Designing a nanobody against an LprI family protein

A charged side chain is comfortable in water, and a binder that covers it has to offer something in return. That is the problem posed by this site on a lysozyme inhibitor LprI family protein from Pseudomonadota. Its helices carry a mix of acidic, basic and polar groups, and the neighbouring strands hold an arginine, a tryptophan and glycines that leave the backbone accessible. A binder must balance covering this surface against satisfying its polar atoms.

The target sequence: MGAILPVQPSHAAGFDCKYAKTQVEHLICAQPELSRLDDQVKVLYDKIQGETAGRDGETGEWRDPMAKEQTHWRETVRDRCQDAACLKSAYVARIAAMKKNWADALDPEDR

The starting nanobody: QVQLVESGGGLVQAGGSLRLSCAASGFTSSNAEIGWYRQAPGKEREFVAAIWVSRDSTYYADSVKGRFTISRDNAKNTVYLQMNSLKPEDTAVYYCAVREFLNTYGGEYYDYWGQGTQVTVSS

The two are predicted to dock like this:
């Protein structure tokens, strides 16, 4: 009886998979390789945001260029994928681009 | 539940010092900014200083640079605002606030505010 429902290993995407809503998000959560790639993006995102987000000293205006860039990539690249192969390519390219374009915000071991 | 408990306000002579404390707890993410804002009577709330929890990056309003220092005690989950060389213009209610970023990395966040503590600088 207890073997009817498969017990899958915990797949730790960088977002909480119980809130996955789209087919893309379900694919990311269902495939360990995509979940690992998403975790890598999460690690890079948090480090880059922590170094680049902030407030203007004169106006107090919040600036968060990493959040803007990530939203743009998600909407125009990741979420336009229709299968896992597309997603893998998109993530590999995204990770490389983040390391190249934001190298100044990353420690050497993260580049 | 995020909880913010402010203390340390009071009355001080111009040129004096005060240290404000904010006990800030209940975040589920280390990706958060803790800061101080102030509001003088008849004015809009304005940014004073902030610290990024995960990297200890600090930011200051131009009007307080060199006089105020924000710091964090990891062991107590407490953020401090050391205010030196106080001026009558620093008189305001000071609010602790937390911006906690969601694990969606789309820049989504919730802001949480303390109740405020009065700082009065007499000339």
């Amino acid at each position: 009886m207890g073997a009817i429902l498969p017990v899958q290993p915990s797949h730790a995407a960088g977002f909480d998979c119980k809130y996955a809503k789209t087919q893309v998000e379900h694919l990311i959560c269902a495939q360990p390789e995509l979940s690992r790639l998403d975790d890598q993006v999460k690690v890079l995102y948090d480090k880059i945001q922590g170094e680049t987000a902030g407030r203007d000293g004169e106006t107090g205006e919040w600036r968060d260029p990493m959040a803007k860039e990530q939203t743009h990539w998600r909407e125009t690249v990741r979420d336009r994928c229709q299968d896992a192969a597309c997603l893998k390519s998109a993530y590999v390219a995204r990770i490389a681009a983040m390391k190249k374009n934001w190298a100044d915000a990353l420690d050497p071991e993260d580049r | 539940q995020v909880q913010l408990v402010e203390s340390g306000g009071g009355l001080v002579q111009a040129g004096g010092s005060l240290r404000l404390s904010c006990a800030a707890s209940g975040f589920t993410s280390s990706n958060a900014e803790i800061g101080w804002y102030r509001q003088a009577p008849g004015k809009e709330r304005e940014f004073v200083a902030a610290i990024w929890v995960s990297r200890d990056s600090t930011y200051y309003a131009d009007s307080v640079k060199g006089r105020f220092t924000i710091s964090r005690d990891n062991a107590k989950n407490t953020v401090y605002l050391q205010m030196n060389s106080l001026k009558p213009e620093d008189t305001a209610v000071y609010y602790c606030a937390v911006r906690e970023f969601l694990n969606t990395y789309g820049g989504e966040y919730y802001d949480y505010w303390g109740q405020g503590t009065q700082v009065t600088v007499s000339s």

All structures and binding effects described here come from computation, not from experiments. Residues are numbered sequentially along each chain, not by an antibody scheme. Substitutions are always in the binder, and each variant is built on and compared with the best design so far, the incumbent.

At the start, the binder's CDR2 lies along target residues 47 to 54, while its CDR3 reaches target D38, K42, Y45 and Q70. Binder E33, Y37 and F47 gather around target R55. The binder has an R55 of its own, in CDR2.

1. R55S/F101L/T104E reduces predicted binding. In the incumbent, binder R55 forms a salt bridge with target E51, binder F101 rests on target W62, and binder T104 only grazes target R74. The variant gives up a positive charge and an aromatic ring while adding an acid. Its placement on the target is too uncertain to show new contacts, and the loss cannot be assigned to one substitution.

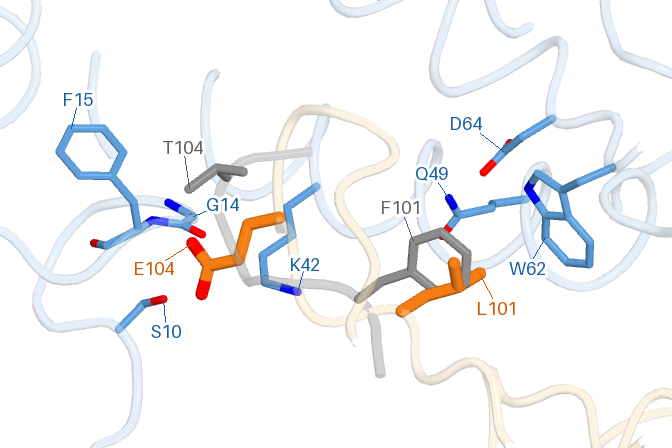
T104E and F101L near target K42, Q49 and W62, with old side chains in gray, new ones in orange and target residues in blue. Here and below, any dashes link polar atoms that lie close in one sampled model; the text follows the consensus of the predictions, so the two can differ.

2. E33D/V53W/R99K is predicted to bind more weakly. Binder E33, in CDR1, pairs with target R55 and lies against target W62, and a shorter aspartate may struggle to reach them. Binder V53 has no consistent partner, and lysine at 99 keeps a positive charge where the arginine sat near target R55. With no reliable structure for the variant, the shortened acid is only a suspect.

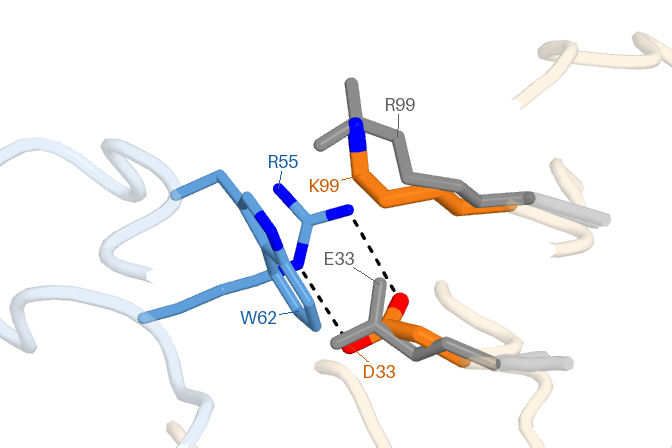
E33D and R99K with target R55 and W62.

3. With R55D/F101R/G106D, computed binding goes down. Aspartate replaces the binder arginine that paired with target E51, which could turn attraction into repulsion. Charges also replace the ring on target W62 and the CDR3 glycine whose backbone hydrogen-bonds to target T71. Any of these could be costly, but the model does not settle on a binding arrangement that would distinguish them.

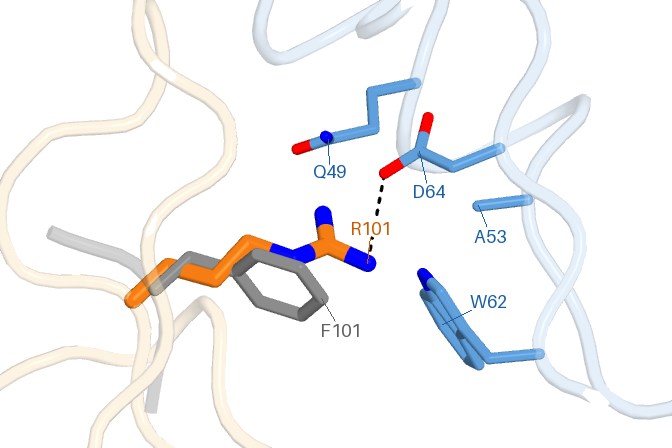
F101R beside target Q49, A53, W62 and D64.

4. R99Y on its own is a predicted loss. Binder R99, at the base of CDR3, sits close to target R55, so removing its charge might be expected to ease a repulsion. Instead, the complex can no longer be modelled with confidence. The arginine's contacts with the target do not explain this.

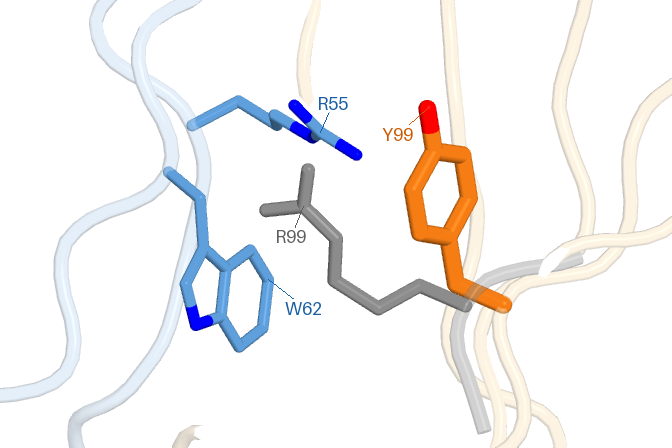
R99Y next to target R55 and W62.

5. S57K brings a large predicted gain. The CDR2 serine hardly reaches target G50, whereas lysine hydrogen-bonds to that residue's backbone. Binder R55 also picks up a hydrogen bond to the backbone of target D46. A long, flexible donor probably suits this spot because glycine has no side chain to block the approach to its carbonyl. This variant becomes the incumbent.

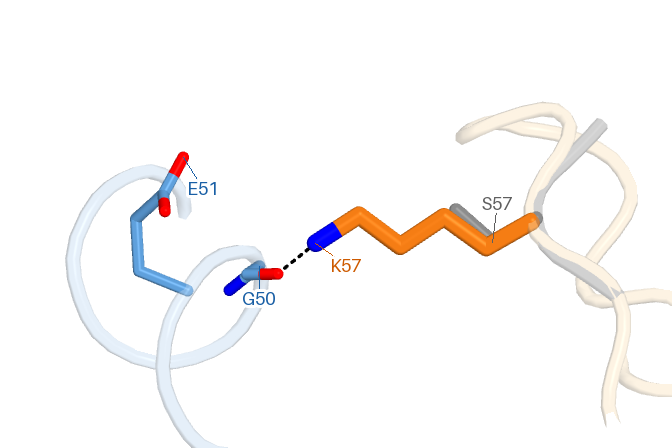
S57K with target G50 and E51, the old binder laid onto the new pose.

6. W52Y is less likely to bind, by the model. The CDR2 tryptophan spreads across target Q49, G50, A53 and W62. Tyrosine makes a hydrogen bond to Q49 but loses that packing. The small glycine and alanine seem to leave room for a broad ring system, and a polar contact appears to be poor compensation for its loss.

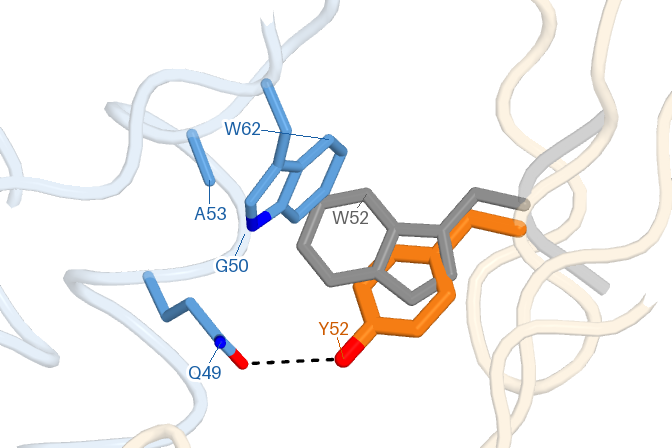
W52Y among target Q49, G50, A53 and W62.

7. Predicted binding is reduced by F101P/T104Y/G106Y. Proline at 101 leaves target W62 for target Q49. Binder Y104 keeps the threonine's backbone hydrogen bond to target R74 and settles against target G14, D38, V41, K42, Y45 and Q70, much the same patch that binder Y105 uses in the incumbent. Binder Y106 only brushes target Y19. The whole binder shifts, and although it gains some contacts through N31 and R55, its K57 and R55 lose their bonds to the target's G50 and D46 backbones. The CDR3 changes may come at the expense of CDR2.

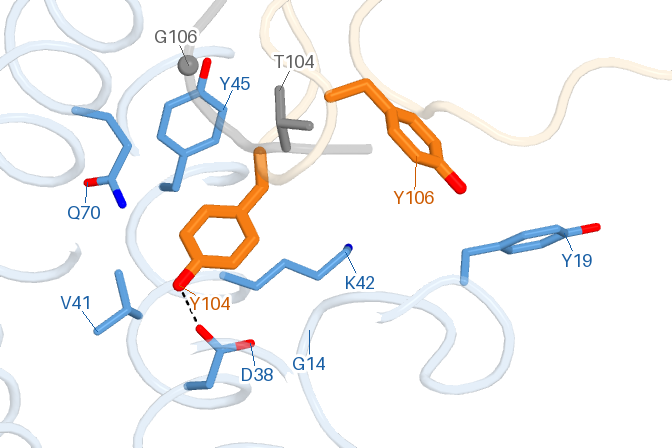
T104Y and G106Y with target Y19, D38, K42, Y45 and Q70.

8. N103W leaves predicted binding essentially unchanged. The CDR3 asparagine is only in light contact with the target, while tryptophan packs against target G14, V41, K42, Y45 and Q70. At the same time, binder Y105 loses its packing on G14 and K42 and its hydrogen bond to target D38. The rings appear to compete for the same surface, and the incumbent stays.

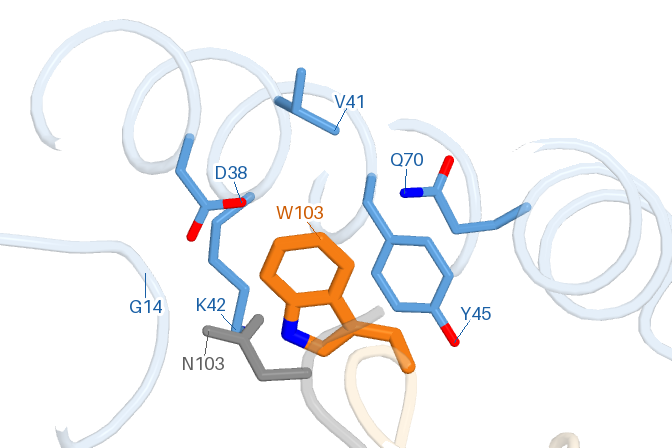
N103W against target G14, V41, K42, Y45 and Q70, the old binder laid onto the new pose.

9. G106Y alone makes no appreciable difference to computed binding. The glycine's backbone bond to target T71 gives way to a ring that lies on target F15 and R74 and hydrogen-bonds to target E25 and R78. Binder T104 and Y105 gain hydrogen bonds too. The contacts do not explain the flat result, though the cost of pulling charged partners out of water may offset them. The substitution is not kept.

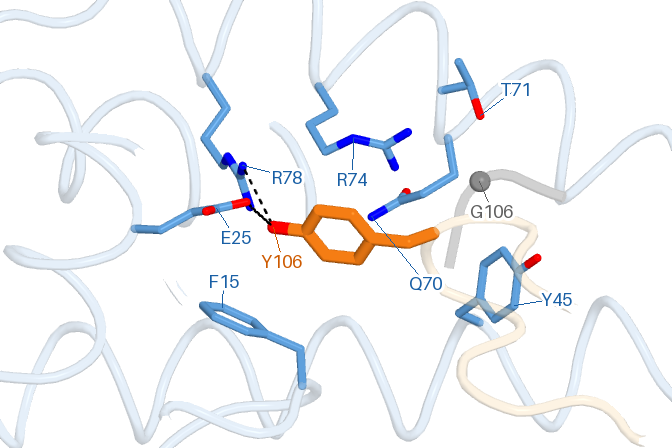
G106Y with target F15, E25, T71, R74 and R78.

10. K57Y/F101Y/Y105G is predicted to bind much more weakly, and the model cannot place it reliably. It removes the lysine that bonds to target G50 and adds a hydroxyl to the ring on target W62. It also strips away binder Y105, which covers target G14, K42, Y45 and Q70 and hydrogen-bonds to target D38. Weakening CDR2 and CDR3 together is a plausible cause, but the individual costs are unknown.

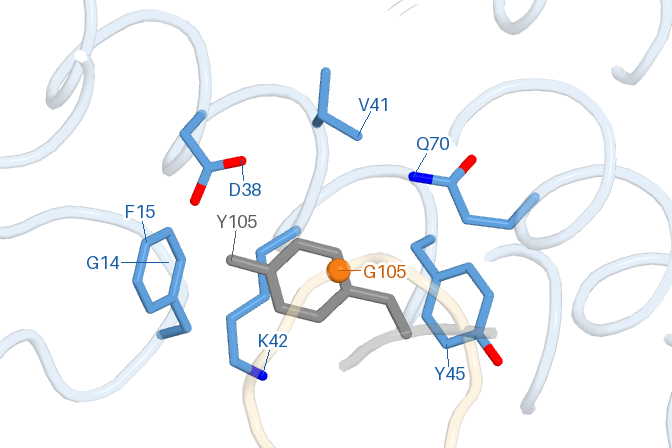
Y105G with target G14, D38, K42, Y45 and Q70.

11. After R55K, predicted binding is about the same. In the incumbent, binder R55 no longer shows its original salt bridge to target E51. It hydrogen-bonds to the backbone of target D46 and rests on target G50, and lysine does both. Either long, positive donor seems adequate here, and arginine is retained.

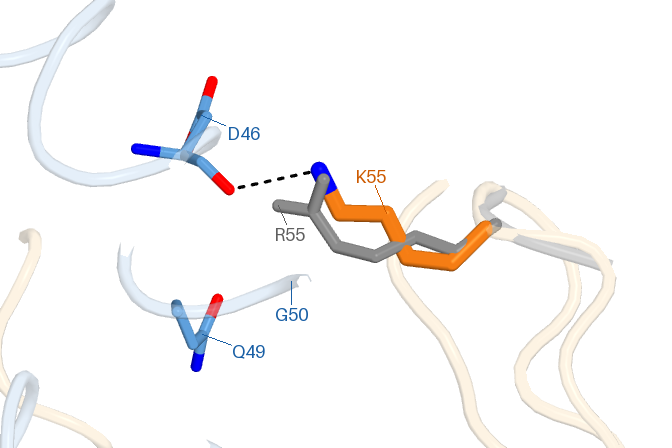
Binder R55K with target D46, Q49 and G50.

12. Computed binding drops sharply with Y59R/F101W/G106S. Binder Y59, in CDR2, lies on target G54 and R55, so an arginine there could bring like charges together. Tryptophan at 101 adds bulk beside target W62, and serine at 106 restricts a formerly flexible backbone. These remain possibilities, since the substitutions come together and yield no trustworthy structure.

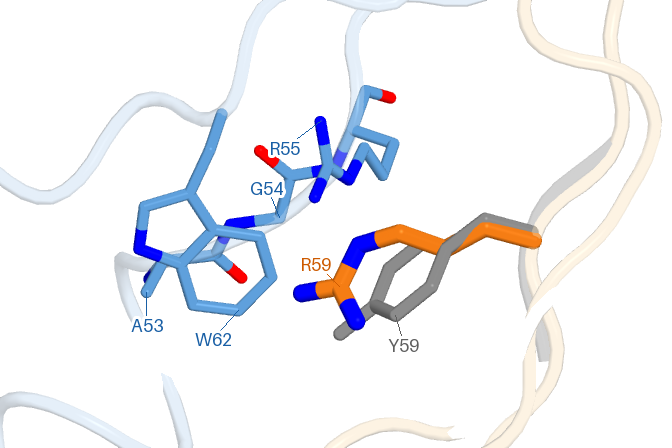
Y59R near target A53, G54, R55 and W62, the variant laid onto the earlier design's pose.

13. Y59F/N103G/G106Y improves predicted binding. Without the hydroxyl, binder F59 keeps its contact with target G54 and R55 and extends it to target W62. Binder G103 and Y106 only skim target Y45 and R74 respectively, while binder T104 gains packing on target K42. Since G106Y was neutral alone, the gain probably involves the more hydrophobic ring at 59, a more flexible CDR3, or an interplay among the changes. All three are carried into the new incumbent.

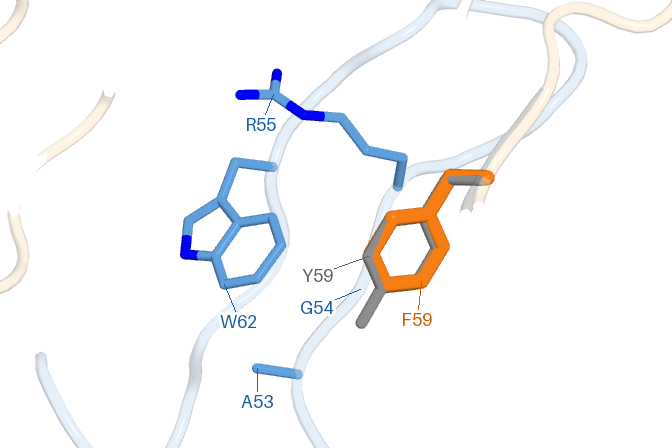
Y59F with target A53, G54, R55 and W62.

14. R99L lowers computed binding. Leucine removes the like-charge pairing with target R55 and barely reaches that residue. Elsewhere, binder T104 loses its packing on target K42, and binder D62 loses contact with target E58. As with tyrosine, an uncharged replacement fares worse, which suggests that binder R99 has some supporting role, perhaps in shaping CDR3, that its direct contacts do not reveal.

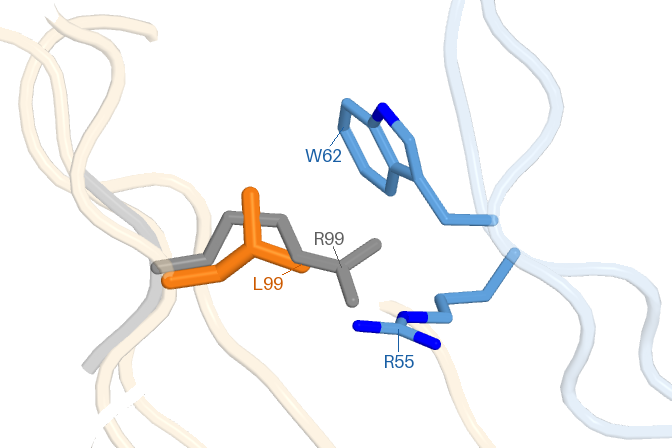
R99L beside target R55 and W62.

15. F59D is a predicted loss. Aspartate still touches target G54 and R55, and even hydrogen-bonds to the R55 backbone, but it forms no salt bridge and loses target W62. Binder K57 also lets go of target G50. Position 59 seems better served by an uncharged ring lying across this surface than by a charge that looks complementary.

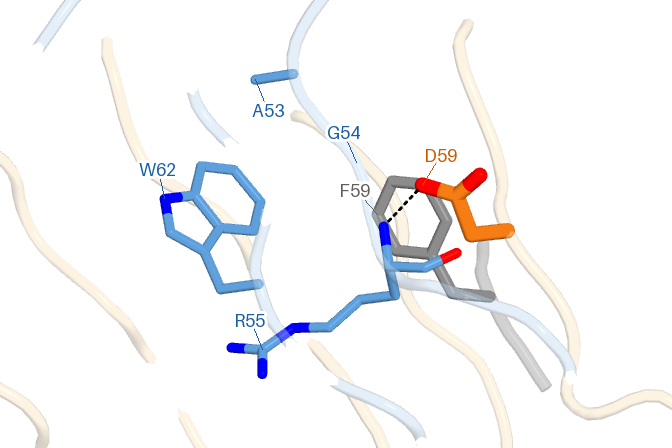
F59D with target A53, G54, R55 and W62.

16. T28N/F101M/T104S is predicted to bind more tightly. Position 28, in CDR1, has no lasting target contact before or after. Methionine at 101 takes over the packing on target W62, so a ring is not essential there. Serine at 104 trades the threonine's packing and its backbone bond to target R74 for hydrogen bonds to target Y45 and Q49. Binder Y105 adds contact with target V41 and the D38 backbone, and binder Y106 reaches target F15. A smaller residue at 104 may let the loop seat better, although no substitution is isolated. The set becomes the incumbent.

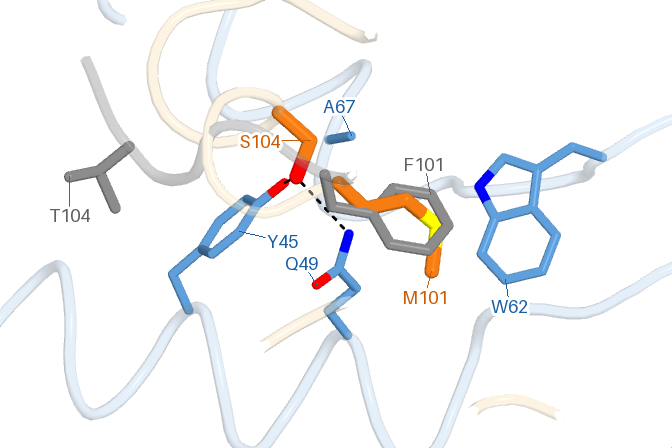
T104S and F101M with target Y45, Q49, W62 and A67, the old binder laid onto the new pose.

17. Y105L/Y106Q/Y109N makes binding less likely, by the model. Leucine at 105 abandons the patch around target D38, K42 and Y45, glutamine at 106 loses target F15, and asparagine at 109 gives up the packing on target W62 and the hydrogen bond to target D64. The binder shifts, and its S104 no longer hydrogen-bonds to target Y45. These tyrosines appear to matter as a group, though their separate shares are unresolved.

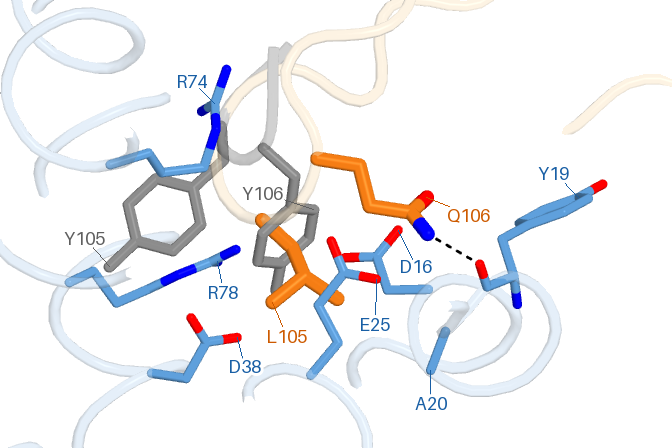
Y105L and Y106Q near target D16, E25, D38 and R74, the old binder laid onto the new pose.

The best design overall is variant 16, which carries T28N/S57K/Y59F/F101M/N103G/T104S/G106Y. It is predicted to bind far more tightly than the starting nanobody, and its interface is modelled with confidence.

Its sequence: QVQLVESGGGLVQAGGSLRLSCAASGFNSSNAEIGWYRQAPGKEREFVAAIWVSRDKTFYADSVKGRFTISRDNAKNTVYLQMNSLKPEDTAVYYCAVREMLGSYYGEYYDYWGQGTQVTVSS

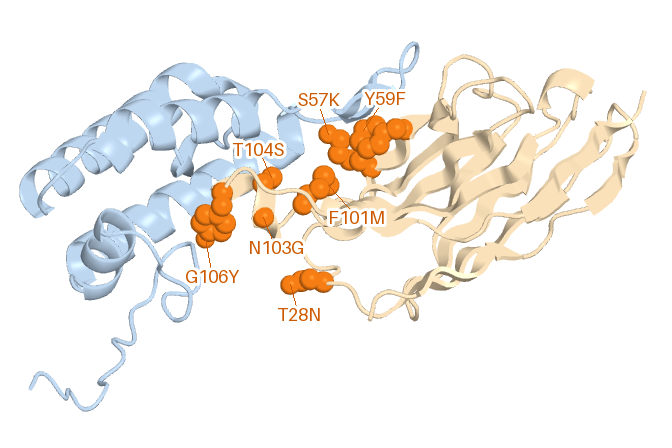
The whole final complex, with the target in pale blue, the binder in pale orange and side chains that differ from the start as orange spheres.

For this target, the predictions favor long, positive hydrogen-bond donors in CDR2: lysine at binder 57 for the target's G50 backbone, and arginine or lysine at binder 55 for its D46 backbone. They also favor a hydrophobic cover over target W62, with tryptophan at binder 52, an uncharged ring such as phenylalanine at 59, and methionine or phenylalanine at 101. Binder E33, Y37 and F47 surround target R55 in both the first and final designs, although none is tested alone.

In CDR3, the favored arrangement puts tyrosine at 105, with its ring against target V41, K42, Y45 and Q70 and a hydrogen bond to target D38. Small residues at 103 and 104 and tyrosines at 106 and 109 accompany it, on evidence from combined changes. The predictions argue against shrinking W52, putting a charge at 59, stripping out the CDR3 tyrosines, or replacing binder R99 merely because it sits near another positive charge. They show no benefit from crowding another large ring onto the patch that Y105 already covers.